Q: How can a nanobody grip a site where greasy helix and strand side chains lie beside acidic loops? The target is a DUF6894 domain-containing protein from Bradyrhizobium.

Target sequence: MRFFFNVQDRLRIEDEVGREFSLASEAVAFAKHLAADIRCLETAVRPTLAIEVVAETAERIHREPVFA

Starting nanobody: QVQLVESGGGLVQAGGSLRLSCAASESISSFFGVGWFRQAPGPEREFVATILIGHDITYYRNSVKGRFTISRDNAKNTVYLQMNNMKPEDTAVYYCAAHSRSVRRDFGDPNYWGQGTQVTVSS

In silico complex, binder last:
Amino acid sequence: MRFFFNVQDRLRIEDEVGREFSLASEAVAFAKHLAADIRCLETAVRPTLAIEVVAETAERIHREPVFA
Amino acid sequence: QVQLVESGGGLVQAGGSLRLSCAASESISSFFGVGWFRQAPGPEREFVATILIGHDITYYRNSVKGRFTISRDNAKNTVYLQMNNMKPEDTAVYYCAAHSRSVRRDFGDPNYWGQGTQVTVSS
């Protein structure tokens, strides 16, 4: 199944291509890894910054905040 | 010390295509992301497209979705921007930009910039 990894902050940036995963849990793990990498680079807390995981069916699967 | 060199700019008719290249002085695998910004006459550079190298995810400005494609060739240390169905509003100086893995910098605020290449779309 194809999943999309949108960046959310004050602005929303949509992932138009997506990636294939067998399970939704694998897509969530990918989003957690991406969010962790972004957090390591940020110089200040951005409390609205998150990765939104959306399935190709348009179902919103998960929202991973970059800052807890 | 990091150098980014853009090429492929020029004059194109509306509806036409151009491909920009950004050659990096080191492996693009060393960057978190490489992308393109553009500046029309006016104060601000605007985001066009980026590729997050380690994650292999691409993001685009809404006005270029479906028309522009960012890609990479790791062997050549080069990132490309394929621009199709070009419009007069795409006229700008296009800059390659890279976000380092090793220097803390906010997402969307690149560390390294090229000198720019002029793209002009005529009617």
């Amino acid at each position: 199944m194809r999943f999309f990894f949108n960046v959310q902050d004050r602005l929303r940036i949509e992932d138009e291509v997506g990636r294939e995963f067998s399970l939704a849990s694998e897509a969530v793990a990918f989003a957690k890894h991406l969010a962790a990498d972004i957090r390591c680079l940020e110089t200040a807390v951005r409390p609205t910054l998150a990765i939104e995981v959306v399935a190709e069916t348009a179902e919103r699967i998960h929202r991973e905040p970059v800052f807890a | 010390q990091v150098q980014l060199v853009e090429s492929g700019g020029g004059l194109v008719q509306a509806g036409g295509s151009l491909r920009l290249s950004c050659a990096a002085s080191e492996s693009i695998s060393s960057f978190f992301g490489v992308g393109w910004f553009r500046q029309a006459p006016g104060p601000e550079r605007e985001f066009v497209a980026t590729i997050l190298i380690g994650h292999d995810i691409t993001y685009y400005r809404n006005s270029v979705k479906g028309r522009f494609t960012i890609s990479r060739d790791n062997a050549k240390n080069t990132v490309y921007l394929q621009m199709n169905n070009m419009k007069p509003e795409d006229t700008a100086v296009y800059y390659c930009a890279a976000h380092s893995r090793s220097v803390r910098r906010d997402f969307g605020d690149p560390n390294y910039w090229g000198q720019g290449t002029q793209v002009t779309v005529s009617s």

A: It must cover the nonpolar surface while leaving polar groups with partners or water. All structures and effects on binding here are model predictions, with no assay behind them. Numbering is sequential along each chain. Substituted residues are the binder's, and the residues they contact are the target's.

Q: The first trial is Asp106→Thr. This CDR3 aspartate hydrogen-bonds to Thr43 and lies against the like-charged Glu42. Is the variant a poorer binder than the start, our incumbent?

A: No, it is predicted to be equivalent and is not kept. Threonine still bonds to Thr43 and meets Arg46. Relief from repulsion may offset the lost bond to Thr43's backbone.

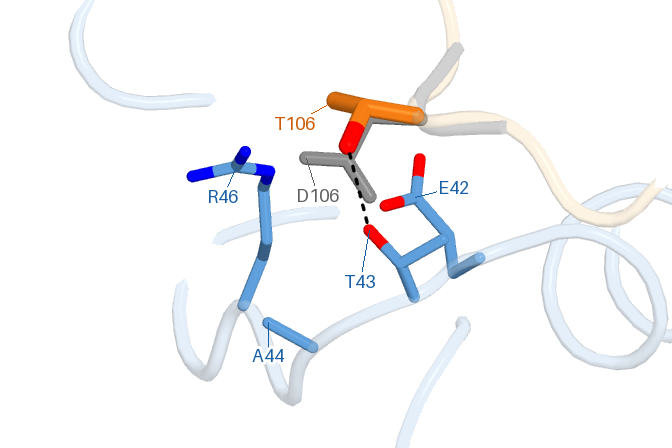
Asp106→Thr near Glu42, Thr43 and Arg46, with the old side chain gray, the new one orange and target residues blue. Each close-up shows one of several predicted models, with close polar atoms joined by dashes; the discussion ignores those that don't recur across predictions.

Q: In CDR2, Ile57 rests on Phe5 and Phe30. Would one anticipate weaker binding from Ile57→Leu?

A: No, better binding is expected, and this becomes the incumbent. Leucine keeps both rings and reaches Arg19. Branching farther from the backbone probably fits better.

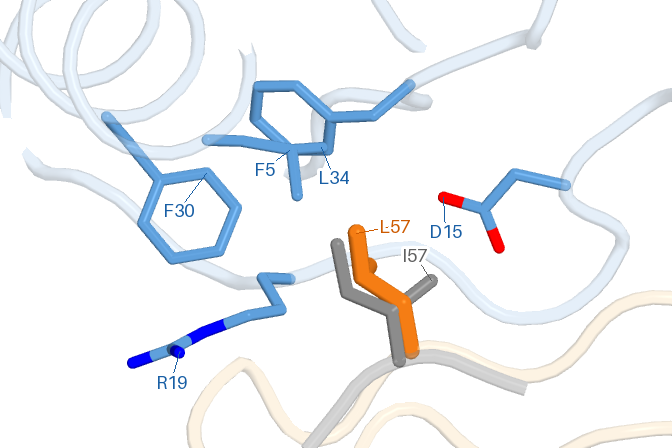
Ile57→Leu with target Phe5, Arg19 and Phe30.

Q: Leu52 only grazes Leu34. With Leu52→Tyr, would the complex be more or less stable?

A: Far less stable, by prediction, with no reliable docking. Perhaps the ring has no room.

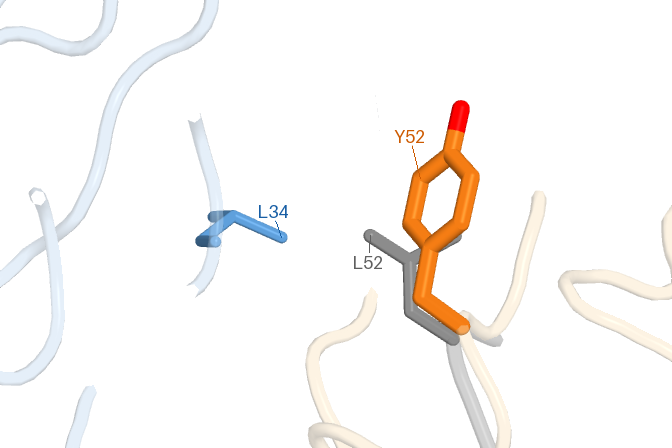
Leu52→Tyr with target Leu34.

Q: Evaluate Leu57→Tyr, where leucine contacts Phe5, Arg19 and Phe30: better, worse or equivalent?

A: Far worse in the model, which cannot place the variant confidently. A site that takes isoleucine and leucine may be too tight for tyrosine.

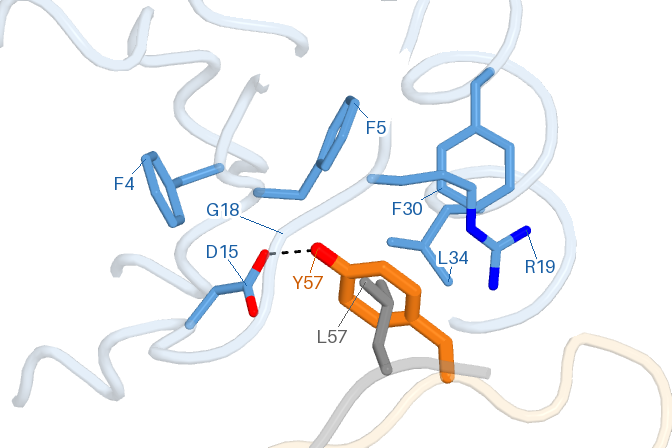
Leu57→Tyr with target Phe5, Arg19 and Phe30.

Q: His55 lies against Phe30, Leu34 and Asp37, hydrogen-bonding to Asp37 and, through its backbone, Arg19. Is His55→Tyr a poorer binder?

A: No, it is a better predicted binder and the new incumbent. Tyrosine retains those contacts and adds packing and hydrogen bonds with His33. The longer ring seems to cover more helix while bringing its hydroxyl to polar partners.

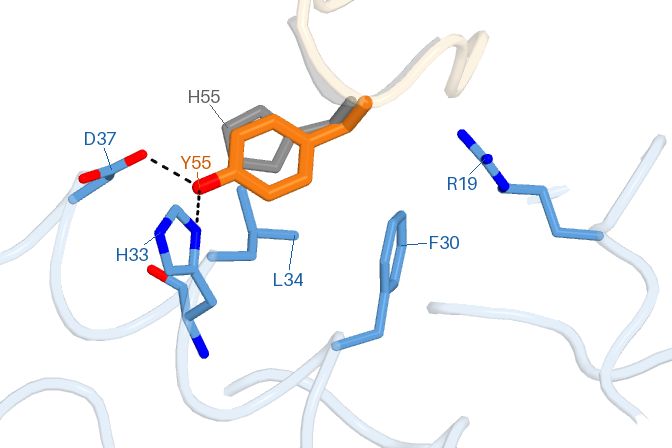
His55→Tyr with target Phe30, His33, Leu34 and Asp37.

Q: Asp56 brushes Arg19, and Ser100 brushes Leu41. Should Asp56→Asn/Ser100→Arg weaken binding?

A: Yes, weaker binding is anticipated. Asn56 has no lasting contact, Arg100 remains peripheral, and the binder loses some packing on Val7, Arg19 and Glu42. Neither substitution can be blamed individually.

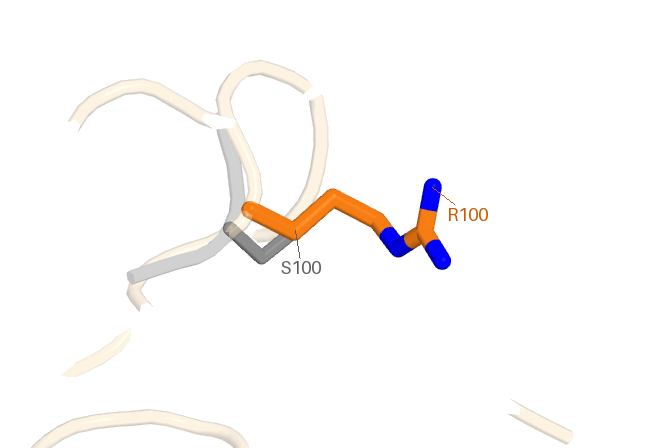
Ser100→Arg, with no target residue near enough to draw.

Q: Phe32 covers Leu34, Ile38 and Leu41. Tyr59 bonds to Phe5's backbone and lies along Val7, Ile13, Glu14 and Asp15. How would Phe32→Tyr/Tyr59→Asp affect stability?

A: The modelled complex is far less stable, with no trustworthy arrangement. A hydroxyl among nonpolar groups or a carboxylate beside an acidic loop could each be responsible.

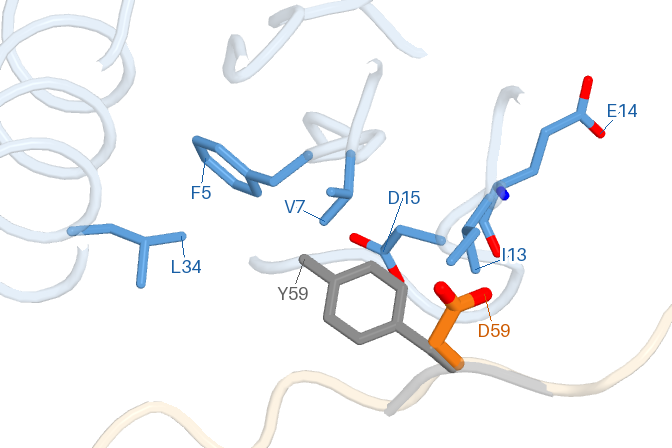
Tyr59→Asp, overlaid on the earlier design's pose, with target Phe5, Ile13, Glu14 and Asp15.

Q: Ser102 has no persistent target contact. How does Ser102→Thr rate?

A: Equivalent by prediction, so the incumbent stands. Threonine merely skims Leu41, probably too lightly to matter.

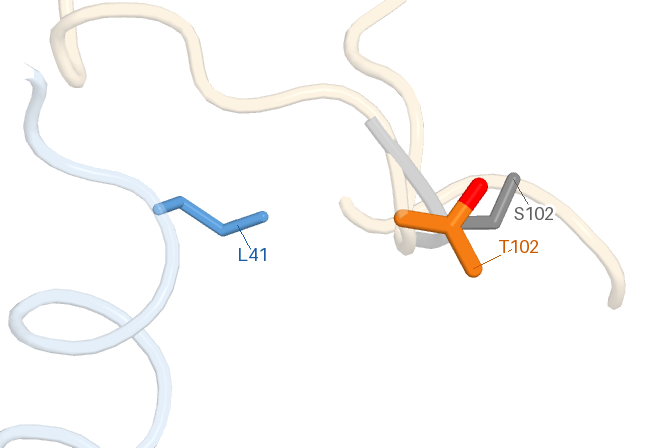
Ser102→Thr with target Leu41.

Q: Now Ser102→Thr/Phe107→Ile. Phe107 packs against Val7 and Ile38, and its backbone bonds to Glu42 and Arg46. Is this a poorer binder?

A: No, it is computed to bind better, and both substitutions carry forward. Ile107 keeps Ile38 and the Glu42 bond, gives up Val7 and Arg46, and gains Leu41. Since Thr102 alone changed little, isoleucine likely supplies the benefit by fitting against the helix.

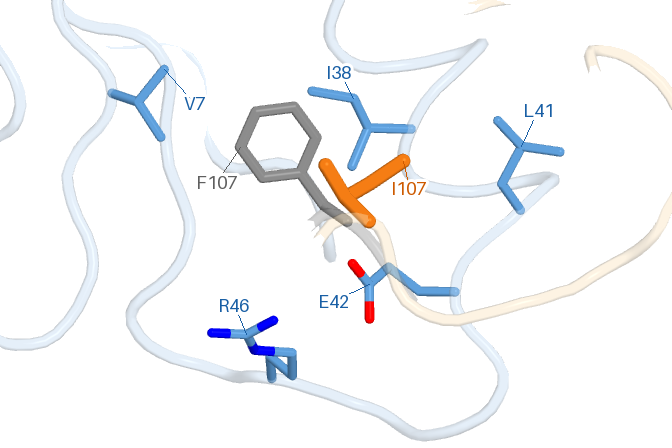
Phe107→Ile with target Val7, Ile38, Leu41 and Glu42.

Q: Gly33 in CDR1 makes no regular contact. Would Gly33→Ala be expected to bind less well?

A: No, comparable binding is anticipated, and glycine stays. Alanine also remains clear of the target, though the binder's Leu52 now packs on Leu34.

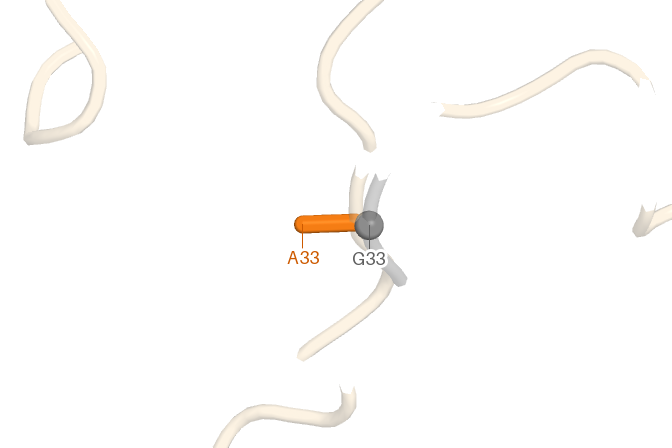
Gly33→Ala, with no target residue within drawing range.

Q: Tyr55 spans Phe30, His33, Leu34 and Asp37, while Asp56 grazes Arg19. Does Tyr55→Arg/Asp56→Asn make the complex more or less stable?

A: Less stable, the model suggests. Arg55 forms a salt bridge with Asp37 but leaves Leu34, and Asn56 still grazes Arg19. The charge pair may not replace the ring's packing, although Asn56 could share the blame.

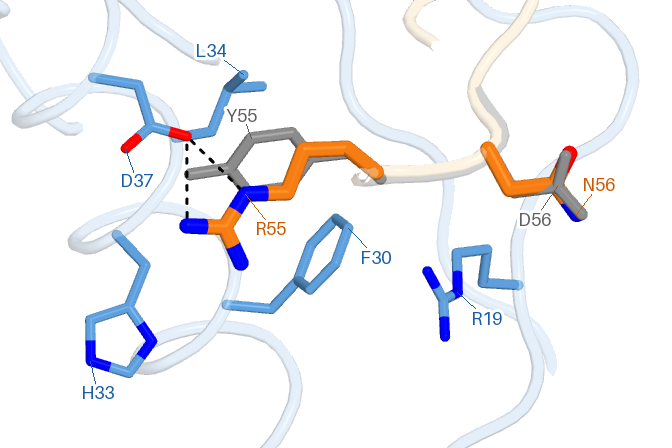
Tyr55→Arg/Asp56→Asn with target Arg19, Phe30, Leu34 and Asp37.

Q: Val103 just reaches Leu41. Is Val103→Ile better, worse or equivalent?

A: Equivalent in the prediction, and not adopted. Isoleucine is just as marginal, so its extra carbon presumably buries little.

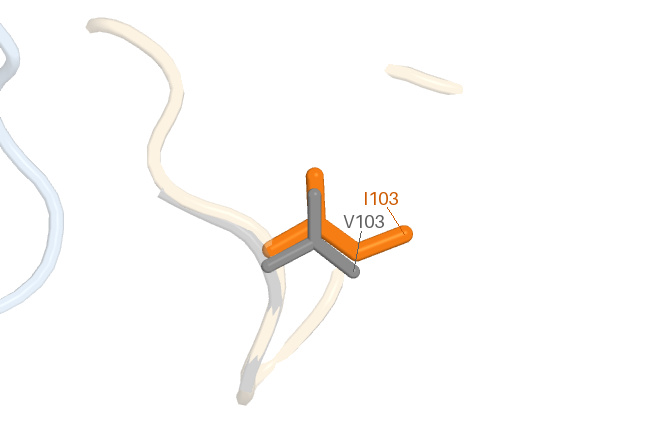
Val103→Ile, with no target residue close enough to show.

Q: Tyr55→Ser/Leu57→Ile replaces the ring on the helix and the leucine on Phe5 and Phe30. Is it a poorer binder?

A: Yes, far poorer by prediction, with no dependable docking. Ile57 was tolerated at the start, so losing the ring is the likelier cause, though this pair cannot prove it.

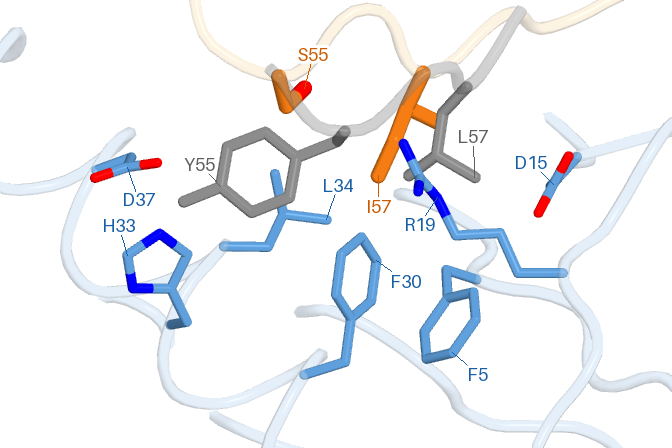
Tyr55→Ser/Leu57→Ile with target Phe5, Phe30, His33 and Leu34.

Q: Would one anticipate weaker binding from Tyr59→Ser, which replaces the residue bonded to Phe5's backbone and lying along Val7, Ile13, Glu14 and Asp15?

A: Yes, weaker binding is expected. Serine touches only Ile13, and the binder's Leu57 slips from Phe30 toward Asp15. Serine is probably too short to fill the space or reach the strand.

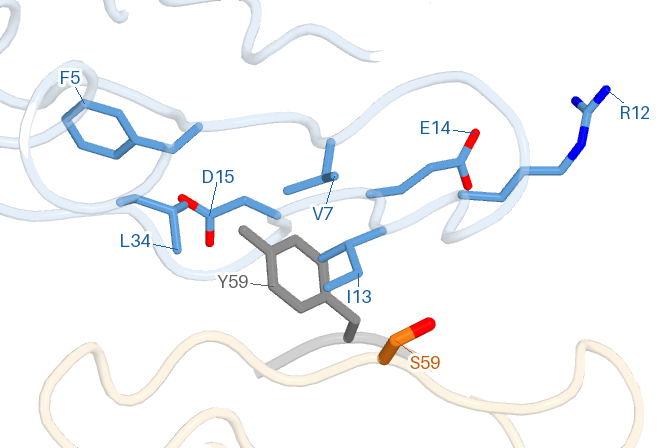
Tyr59→Ser with target Phe5, Val7, Ile13 and Asp15.

Q: Arg104 bonds to the backbones of Cys40 and Glu42 and rests on Leu41 and Thr43. With Arg104→Tyr, is the complex more or less stable?

A: Far less stable, as modelled. Tyrosine packs along Cys40 through Thr43 and bonds to the Glu42 and Thr43 backbones, but the Cys40 bond goes. The binder's His99 and Arg105 also lose their hold on Leu41. Arginine may suit the exposed carbonyls at the helix end, thereby positioning CDR3.

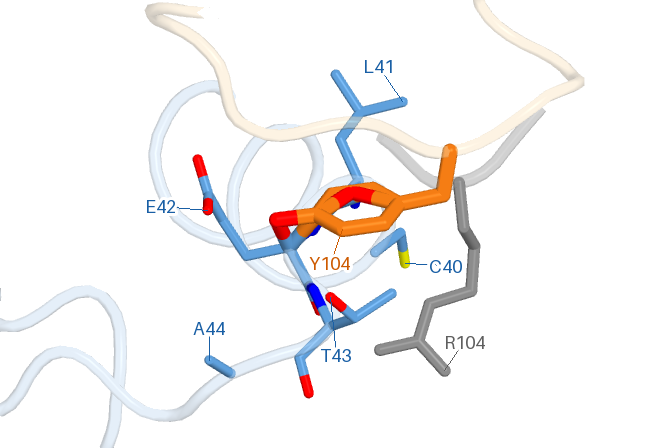
Arg104→Tyr with target Cys40, Leu41, Glu42 and Thr43.

Q: Evaluate Val103→Met/Ile107→Asn. Valine skims Leu41, while isoleucine covers Ile38 and Leu41 and bonds through its backbone to Glu42.

A: A worse predicted binder. Met103 stays marginal, and Asn107 only brushes Glu42, Thr43 and Arg46. Lost nonpolar packing is the plausible cause, despite a new salt bridge from the binder's Arg105 to Glu42, but neither substitution is isolated.

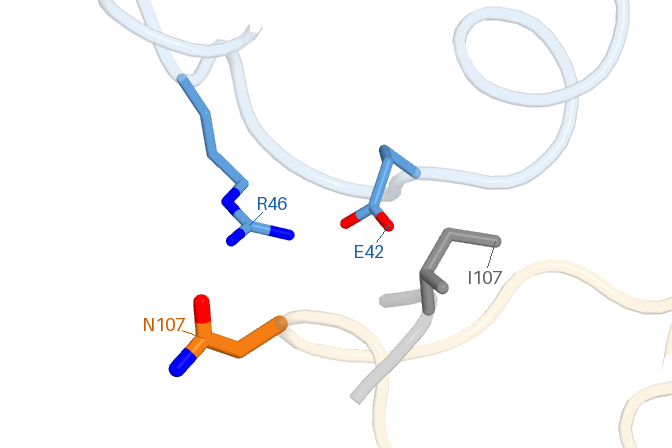
Ile107→Asn, with the earlier binder overlaid on the new pose, near target Glu42 and Arg46.

Q: Which design is best overall?

A: The one carrying His55→Tyr/Ile57→Leu/Ser102→Thr/Phe107→Ile. It is predicted to bind far better than the start, with a confidently modelled interface.

Final nanobody: QVQLVESGGGLVQAGGSLRLSCAASESISSFFGVGWFRQAPGPEREFVATILIGYDLTYYRNSVKGRFTISRDNAKNTVYLQMNNMKPEDTAVYYCAAHSRTVRRDIGDPNYWGQGTQVTVSS

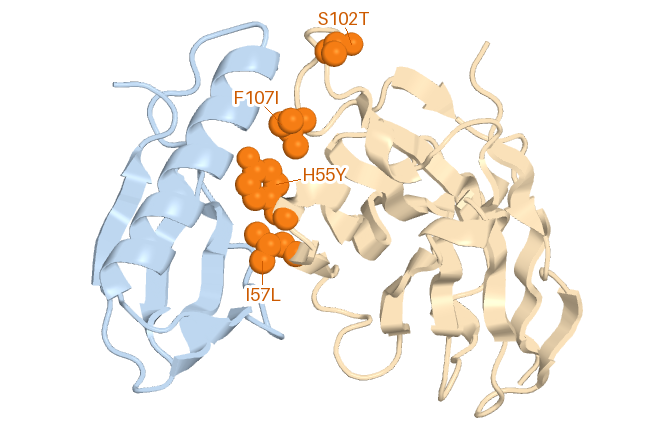
The final complex, with the target pale blue, the binder pale orange and side chains differing from the start as orange spheres.

Q: What does this target want from a binder?

A: The predictions favor nonpolar side chains of the right shape, with hydrogen bonds at their edges. In CDR2, that means Tyr55 along the target's helix, Leu57 against Phe5 and Phe30, and Tyr59 reaching Phe5's backbone. Around the target's Leu41, they favor a compact Ile107 and an Arg104 bonded to backbone at the helix end. The binder's Phe32, His99 and Arg105 also hold Leu41, and its Lys65 pairs with Glu16, though none is varied alone.

Conservative changes at binder positions 33, 102, 103 and 106 make little predicted difference. The predictions argue against tyrosine at 52, 57 or 104 and serine at 59. Less certainly, since the evidence comes from paired substitutions, they disfavor giving up the ring at 55 or making 107 polar, even when a salt bridge appears in return.